# Tuning a helical minibinder against a carboxypeptidase regulatory-like domain

The target, a carboxypeptidase regulatory-like domain-containing protein from Planctomycetaceae: MYLMSRQFCFMAIMLGASLCLPACSQQTGPERFRVSGTVTYEGEPVPAGSISFEPDSSKGNSGPGTLVEIHDGKFDTGTRKGVIEGAMIARIIGYDGVKLPESDLGKTIFPQKSVSLELPAEDSTQDIELTADK

The starting binder, 94 residues long: DEDLEEIQDYLDIGKLPEAYKALERYLTRKIKKNTSWKEILDFIKLISSLLRGMGFLPEKIYKKLMEKAEQVKNREELEKFVEEYLEELRKVMQ

The predicted pose of the binder on its target:
């Protein structure tokens, strides 16, 4: 979508913005760190599911998010799919892992849950303990 | 899941049209395999929050789509919602 702004701001604003940009175009955002750990619900490993790590903007964080799968109560983003540092909200979906004709992951075992985390500026282990109240 | 990794790979490097196509393939596959409509809806809510946080899905569109997502009550409605969802994402992930 290219509106009149292309005609209007080309001469000054776009050139100025280009001059202020960092030379390193290889980075796709802030540094990401490997996050691994366990997920339990009422003390039992969550057999299957997903975690979304999102920056918690209510605490001043911003940037990209990360999605990772839960397998046998464990998750590992790896280095390539790492998570940024700072205040994060982890949103978790869990399934009982009992394969059904219509679902490889089985039935949901809890409503989607959110957990507040503070992630360090390094690779880390985060063990997430979910309960019916939380 | 290799499809989920592909989506994230394209998002990480800002190749939005490619990320959209990967997401379209993922959702289409889940529907064809008769994945539970609730499981598909759960994923859509999760990926939409991610896209919004990354700045790829405008807040107003995100809120509209999530309001519609909450109204889905069966598989037929899920499939119609997915078509609308993908059309909206196609417009913004160019």

The target's site is a patch of strands carrying Ser52, Leu67, Arg91, Ile93 and Tyr95. Loops around it supply Pro64 and Gly65, the basic Arg32, Arg80 and Lys81, and a stretch from Glu102 to Thr108. The binder turns the acidic side of helix 1 toward the basic residues and lays helix 3 across the strands.

All structures here are generated by a model, and their effects on binding are computed, not measured. Each step makes substitutions in the current lead, initially the starting binder, and is compared with it.

## Gln39 and Pro46

What happens in helix 3 with glutamine in place of Glu39 and proline in place of Leu46?

The pair is predicted to destabilize the complex, and the lead stays. Glu39 touches target Tyr95 and hydrogen-bonds to Ser103, while Leu46 rests on target Ser52, Leu67, Arg91 and Ile93. The variant cannot be placed reliably, plausibly because proline disrupts the helix.

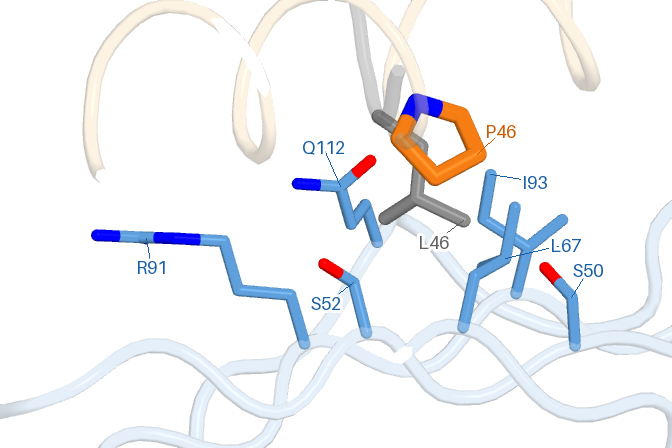
Proline in place of Leu46 near target Ser52, Leu67 and Ile93, with the old side chain gray, the new one orange and target residues blue. Dashes in these pictures mark polar contacts in a single prediction; the discussion ignores those that don't recur across predictions.

## Phe50 and Ile54

How about phenylalanine in place of Leu50 and isoleucine in place of Met54?

This design is predicted to bind far more tightly and becomes the current lead. Leu50 covers target Gly65 and Leu67; Phe50 also reaches Ser52 and Thr66. Ile54 only grazes target Pro64, where methionine packed. Binder Asp42 gains a hydrogen bond to target Thr108, though some packing elsewhere is lost. A flat ring may suit the open surface over a glycine, but the substitutions are not separated.

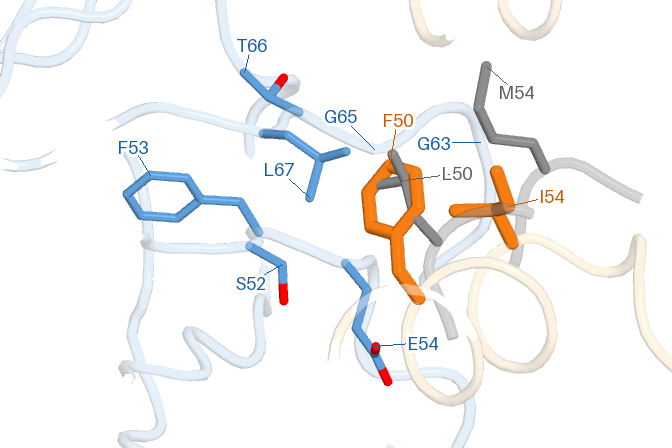
Phe50 and Ile54 in place of leucine and methionine, beside target Ser52, Gly65, Thr66 and Leu67.

## Glu33 and Leu42

What follows from glutamate in place of Lys33 and leucine in place of Asp42?

The predicted effect is strongly negative, so neither is kept. Position 33, in helix 2, has no lasting contact either way. Asp42 hydrogen-bonds to target Tyr95 and Thr108, whereas leucine merely leans on Thr108. Leaving those hydroxyls without their partner is the likely cost.

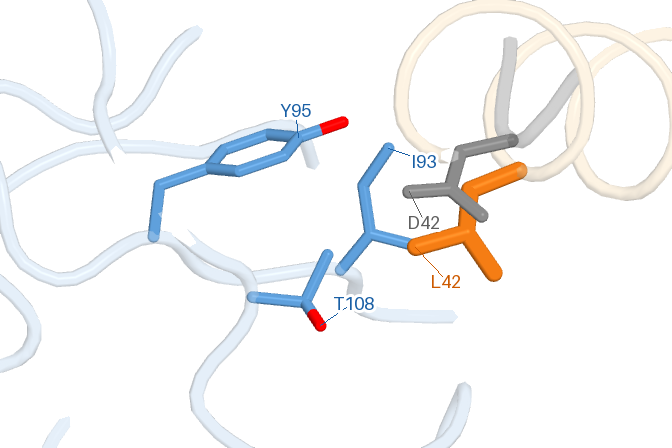
Leucine in place of Asp42, with target Ile93, Tyr95 and Thr108.

## Glu9 and Glu54

Suppose we put glutamate in place of both Asp9 and Ile54?

By the model, the variant is much less likely to bind, and it is dropped. Asp9 forms salt bridges with target Arg80 and Lys81, and Ile54 skims the loop around target Pro64. No dependable pose emerges, though a charge beside that uncharged loop may be unwelcome.

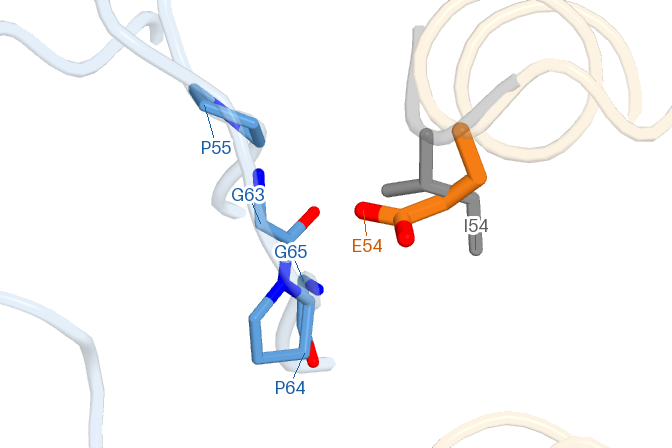
Glutamate in place of Ile54, overlaid on the earlier design's pose near target Pro55, Pro64 and Gly65.

## Met8 and Arg45

What do methionine in place of Gln8 and arginine in place of Lys45 bring?

Weaker binding is predicted, and the lead holds. Met8 still packs against target Leu67 but cannot make glutamine's hydrogen bond to its backbone, which probably explains the loss. Position 45 only brushes target Gln112 either way.

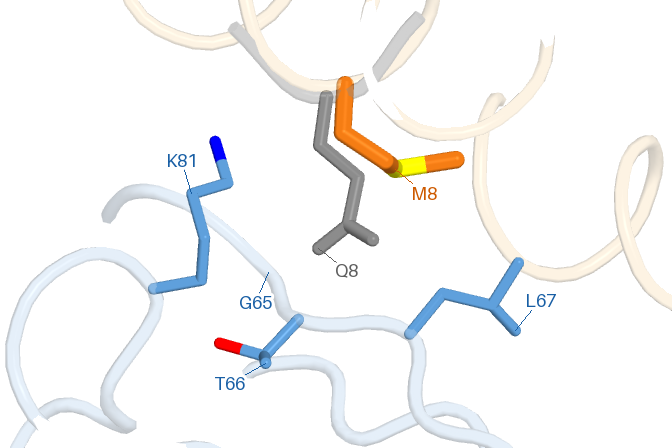
Methionine in place of Gln8, beside target Leu67 and Lys81.

## Asp5, Val13, His50 and Pro52

What if we combine aspartate in place of Glu5, valine in place of Ile13, histidine in place of Phe50 and proline in place of Arg52?

The combination is computed to be highly unfavorable and is set aside. In the lead, Glu5 pairs with target Arg80, Arg52 pairs with target Glu54, and Ile13 has no steady partner. The variant's pose is uncertain; a more polar ring at 50 and a proline in helix 3 are both suspects.

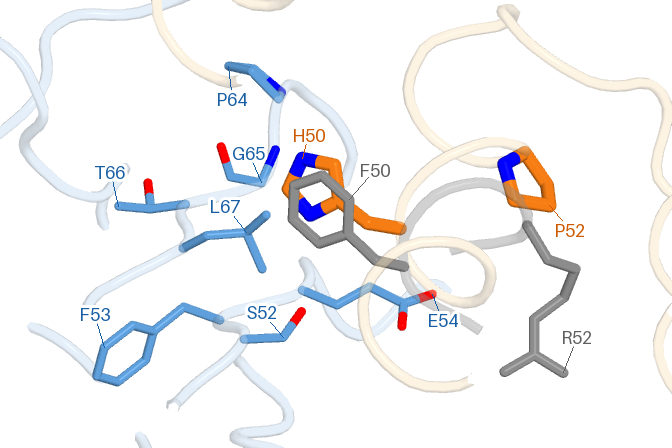
His50 and Pro52 in place of phenylalanine and arginine, near target Glu54, Gly65 and Leu67.

## Asn49 and Ala50

Where do asparagine in place of Ser49 and alanine in place of Phe50 take us?

They are predicted to destabilize the complex severely, leaving the lead unchanged. Ser49 hydrogen-bonds to target Arg91, and Phe50 spans target Gly65 to Leu67. No convincing arrangement is found, perhaps because a methyl group cannot fill the ring's space.

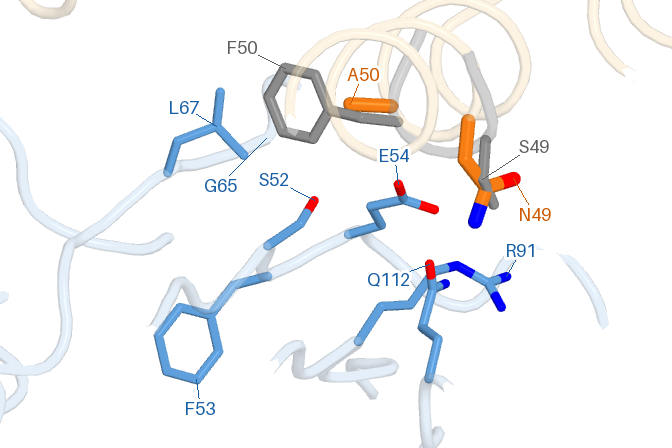
Asn49 and Ala50 in place of serine and phenylalanine, with target Gly65, Leu67 and Arg91.

## Glu1, Ser9, Glu12 and Leu39

What comes of glutamate in place of Asp1 and Asp12, serine in place of Asp9 and leucine in place of Glu39?

Predicted binding is far weaker, and all four are discarded. Asp1 lies by target Glu69, Asp9 and Asp12 pair with the target's basic residues, and Glu39 hydrogen-bonds to target Ser103. The variant has no trustworthy pose, but Ser9 lacks the charge and Leu39 the polar group those contacts use.

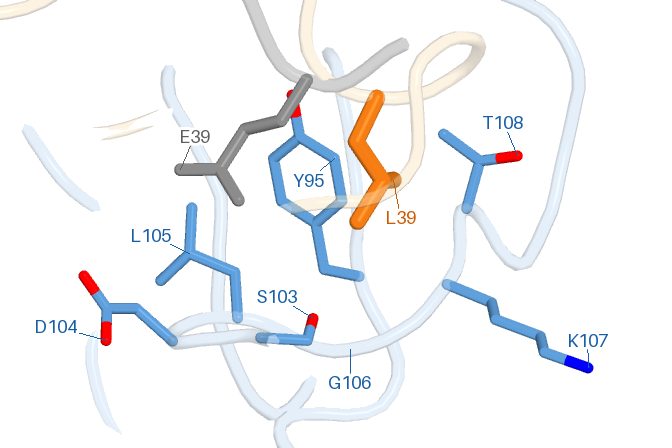
Leucine in place of Glu39, among target Tyr95, Ser103 and Leu105.

## Ile5 and Met33

How does the binder fare with isoleucine in place of Glu5 and methionine in place of Lys33?

It is less likely to bind, by the model, so the lead remains. The salt bridge to target Arg80 gives way to a glancing touch, and Met33 just reaches target Asp104. A hydrocarbon side chain seems a poor neighbor for arginine's charged tip.

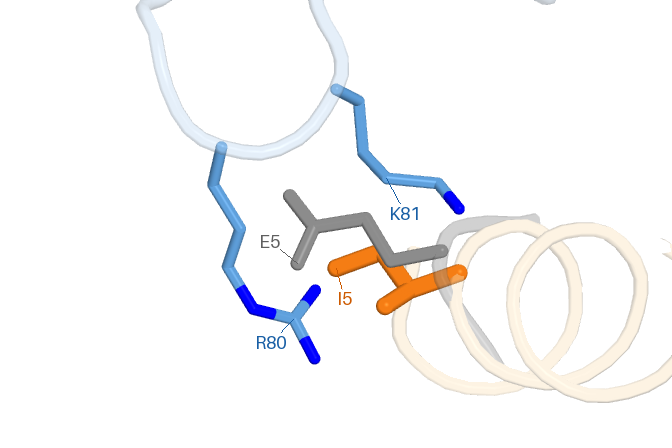
Isoleucine in place of Glu5, facing target Arg80 and Lys81.

## Leu5 and Ser52

And with leucine in place of Glu5 and serine in place of Arg52?

Here the predicted effect is large and negative, and neither carries forward. The binder's salt bridges to target Arg80 and Glu54 both vanish, as does the hydrogen bond from Asp42 to target Thr108. Relieving the like-charge approach of binder Arg52 to target Arg91 apparently does not compensate.

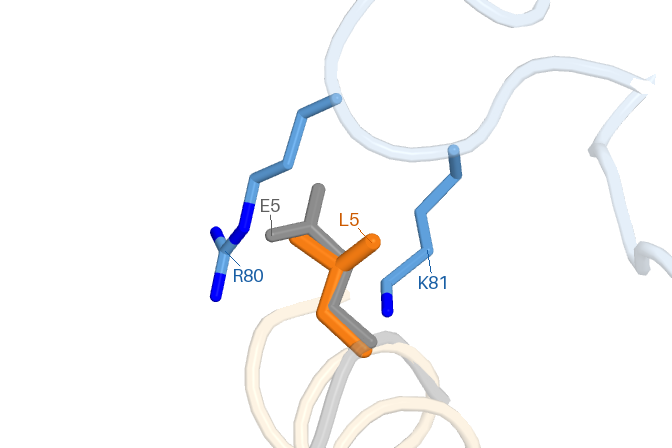
Leucine in place of Glu5, near target Arg80 and Lys81.

## Asp5 and Phe7

What does helix 1 do with aspartate in place of Glu5 and phenylalanine in place of Ile7?

The pair is predicted to stabilize the complex and gives us a new lead. Asp5 keeps the salt bridge to target Arg80, adding packing and a backbone hydrogen bond. Ile7 has no regular contact, but Phe7 reaches target Leu67, as binder Ile47 now does. Either substitution could be responsible, and the gain comes despite binder Arg52 losing its salt bridge.

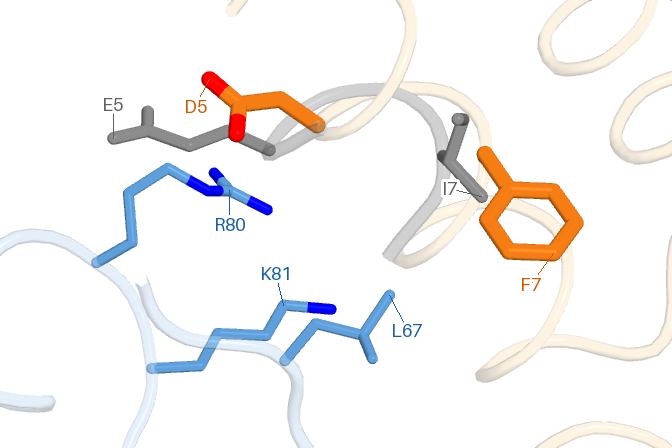
Asp5 and Phe7 in place of glutamate and isoleucine, with target Leu67, Arg80 and Lys81.

## Val8 and Val46

What is the effect of valine in place of both Gln8 and Leu46?

It is computed to be very unfavorable, and the lead stands. The model cannot settle on a pose. Valine cannot form the hydrogen bond from Gln8 to target Leu67, may fall short of Leu46's reach to target Ile93, and is less comfortable in helices.

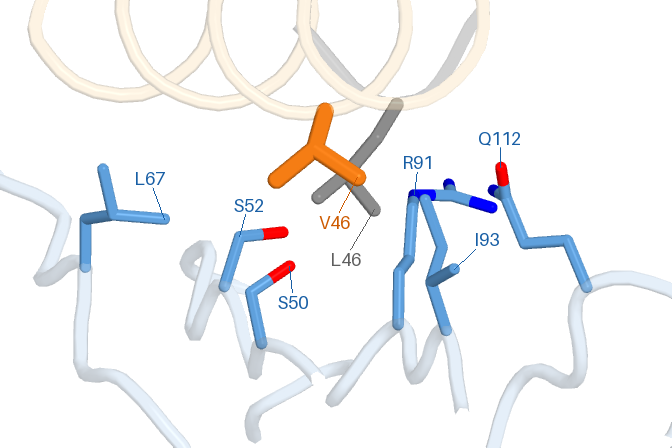
Valine in place of Leu46, near target Ser52, Arg91 and Ile93.

## Ser12, Ser45, Thr46 and Thr49

Suppose we take serine in place of Asp12 and Lys45, and threonine in place of Leu46 and Ser49?

This variant is predicted to bind much more weakly and goes no further. Ser12 loses the salt bridges to target Arg32 and Lys81, Ser45 drops a faint contact, and Thr46 scarcely reaches target Ile93. Thr49 still rests on target Arg91, but Phe7 and Ile47 leave target Leu67. Lost charge and thinner packing probably both matter.

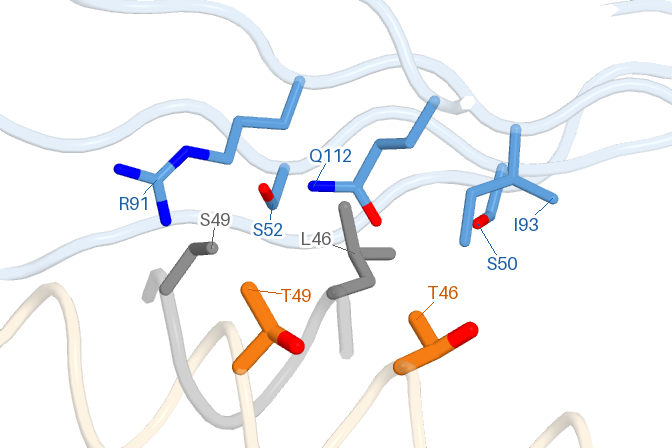
Thr46 and Thr49 in place of leucine and serine, with target Ser50, Arg91 and Ile93.

## Phe27, Asn42, Leu45 and Gln49

What about phenylalanine in place of Leu27, asparagine in place of Asp42, leucine in place of Lys45 and glutamine in place of Ser49?

Together they make the design more likely to bind, by the model, and it takes over as the current lead. Asn42 preserves the hydrogen bonds to target Tyr95 and Thr108, so these need no charge. The longer Gln49 stays against target Arg91 and adds a hydrogen bond to Gln112. Leu45 remains peripheral and Phe27 is off the interface. No single substitution can claim the gain.

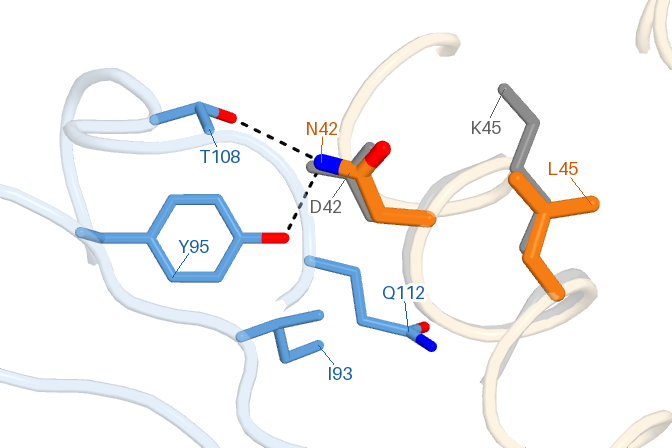
Asn42 and Leu45 in place of aspartate and lysine, near target Tyr95, Thr108 and Gln112.

## Glu5, Trp7, Tyr49 and Tyr54

What results from glutamate in place of Asp5, tryptophan in place of Phe7, and tyrosine in place of Gln49 and Ile54?

The set is predicted to destabilize the complex greatly and is not adopted. The tyrosines do pack, at 49 on target Glu54, Ile89 and Arg91, and at 54 on target Pro64 and Gly65. However, the hydrogen bonds to target Gln112 and Thr108 disappear. Glu5 lacks the salt bridge that Asp5 makes to target Lys81 in this lead, and Trp7 hardly meets target Leu67. The added bulk may unseat the binder.

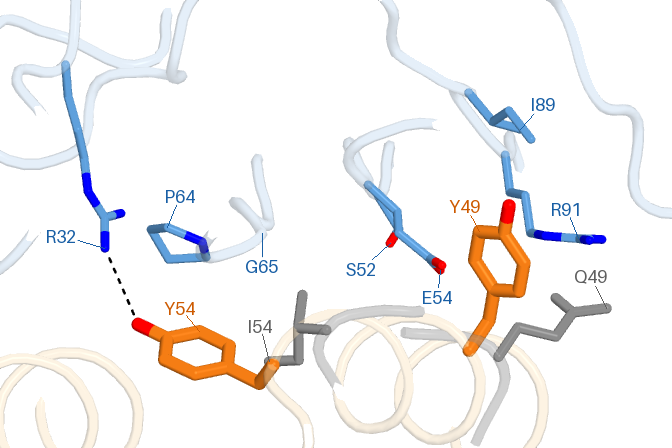
Tyrosines in place of Gln49 and Ile54, beside target Glu54, Pro64, Ile89 and Arg91.

## Gln4 and Leu7

How do glutamine in place of Leu4 and leucine in place of Phe7 compare?

Predicted binding is about the same, so we keep the lead. Gln4 gains faint contacts with target Leu67 and Glu69, while Leu7 loosens the packing on Leu67. The ring at 7 appears dispensable, at least alongside Gln4.

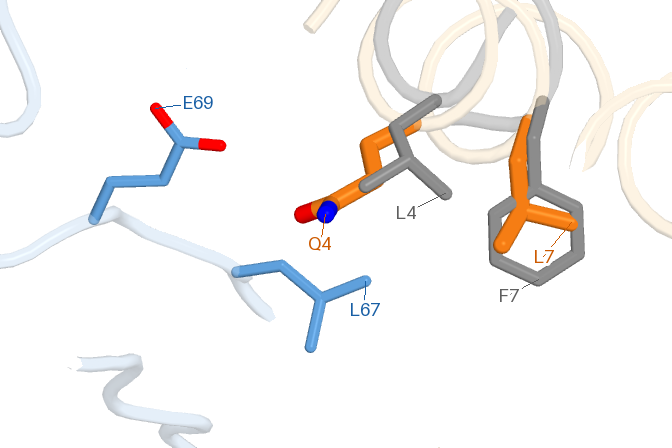
Gln4 and Leu7 in place of leucine and phenylalanine, near target Leu67 and Glu69.

## Met46 and Ile50

What happens with methionine in place of Leu46 and isoleucine in place of Phe50?

The predicted effect is sharply negative, and both are left behind. The original residues cover the target from Ile93 across Ser52 to Gly65, and the variant finds no secure pose. Both replacements are hydrophobic, which suggests that shape matters here too.

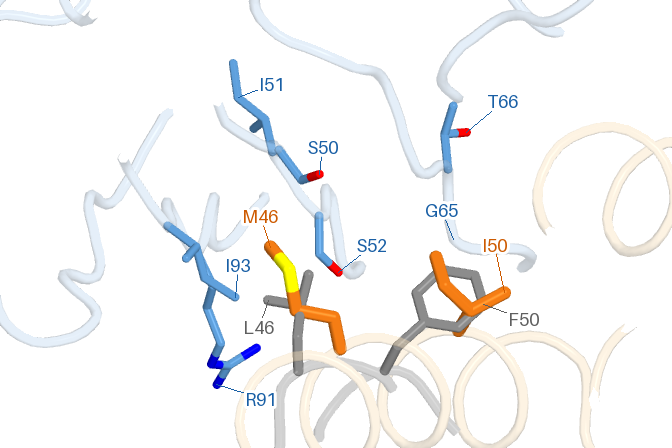
Met46 and Ile50 in place of leucine and phenylalanine, with target Ser52, Gly65 and Ile93.

## Asp36 and Asn39

What do we get from aspartate in place of Ser36 and asparagine in place of Glu39?

The computed effect is roughly neutral, and the lead is retained. Loop residue 36 bonds to target Glu102 backbone to backbone, which survives the swap. Asn39 keeps target Tyr95 and Ser103, trading Leu105 packing for a hydrogen bond to the Gly106 backbone, while Asn42 loses its bond to target Tyr95. Gains and losses may cancel.

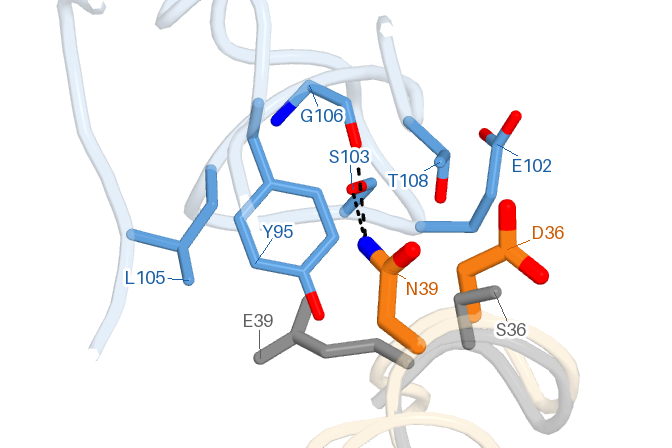
Asp36 and Asn39 in place of serine and glutamate, near target Tyr95, Glu102, Ser103 and Gly106.

## Thr5 and Phe45

How does the complex respond to threonine in place of Asp5 and phenylalanine in place of Leu45?

Its predicted stability hardly moves, so the lead stays. Phe45 barely reaches target Gln112, like leucine. Thr5 gives up the salt bridge to target Lys81, but binder Asp12 picks one up and Gln49 gains a hydrogen bond to target Arg91. Other residues can apparently cover for the missing charge.

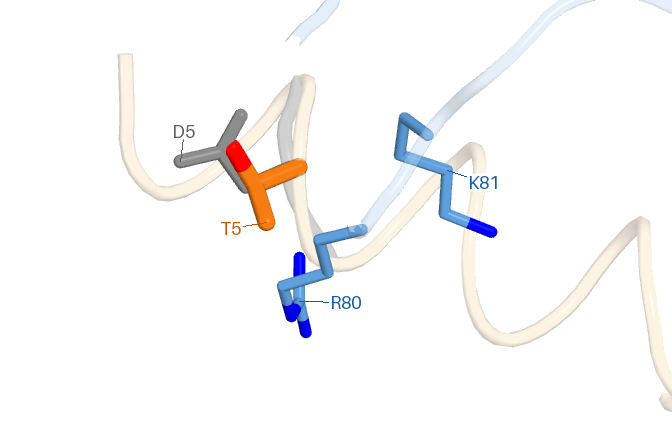
Threonine in place of Asp5, beside target Arg80 and Lys81.

## What this target wants

The best design overall: DEDLDEFQDYLDIGKLPEAYKALERYFTRKIKKNTSWKEILNFILLISQFLRGIGFLPEKIYKKLMEKAEQVKNREELEKFVEEYLEELRKVMQ

It carries Asp5, Phe7, Phe27, Asn42, Leu45, Gln49, Phe50 and Ile54. Its interface is modelled with confidence, and it is predicted to bind far more tightly than the starting binder.

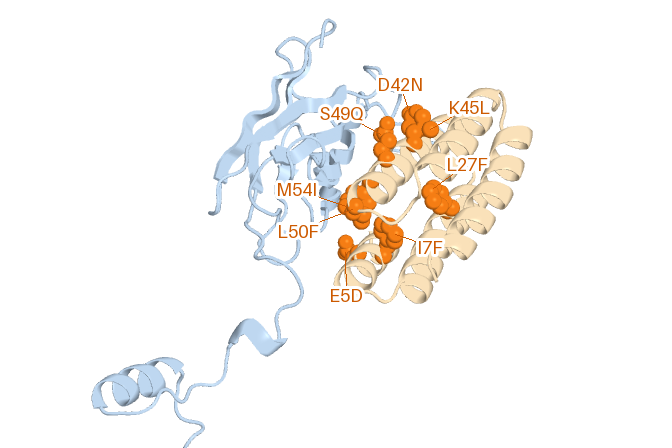
The whole final complex, with the target pale blue, the binder pale orange and side chains that differ from the start as orange spheres.

The predictions favor a hydrophobic center on helix 3: Leu46 over target Ser52, Arg91 and Ile93, and Phe50 over target Gly65 to Leu67. Every variant that replaces Leu46 or Phe50 fares worse, though always alongside other substitutions. Around that center they favor hydrogen-bonding side chains: Glu or Asn at 39, Asp or Asn at 42, and Gln at 49.

On helix 1, they favor Gln8 against the backbone of target Leu67, and aspartates at 9 and 12 facing target Arg80 and Arg32. Position 5 does well with a short polar residue, while 7 and the peripheral 45 allow some variety.

The predictions argue against proline in helix 3, small residues at 46 or 50, hydrophobic replacements at 5, 8 or 42, and several bulkier side chains added at once.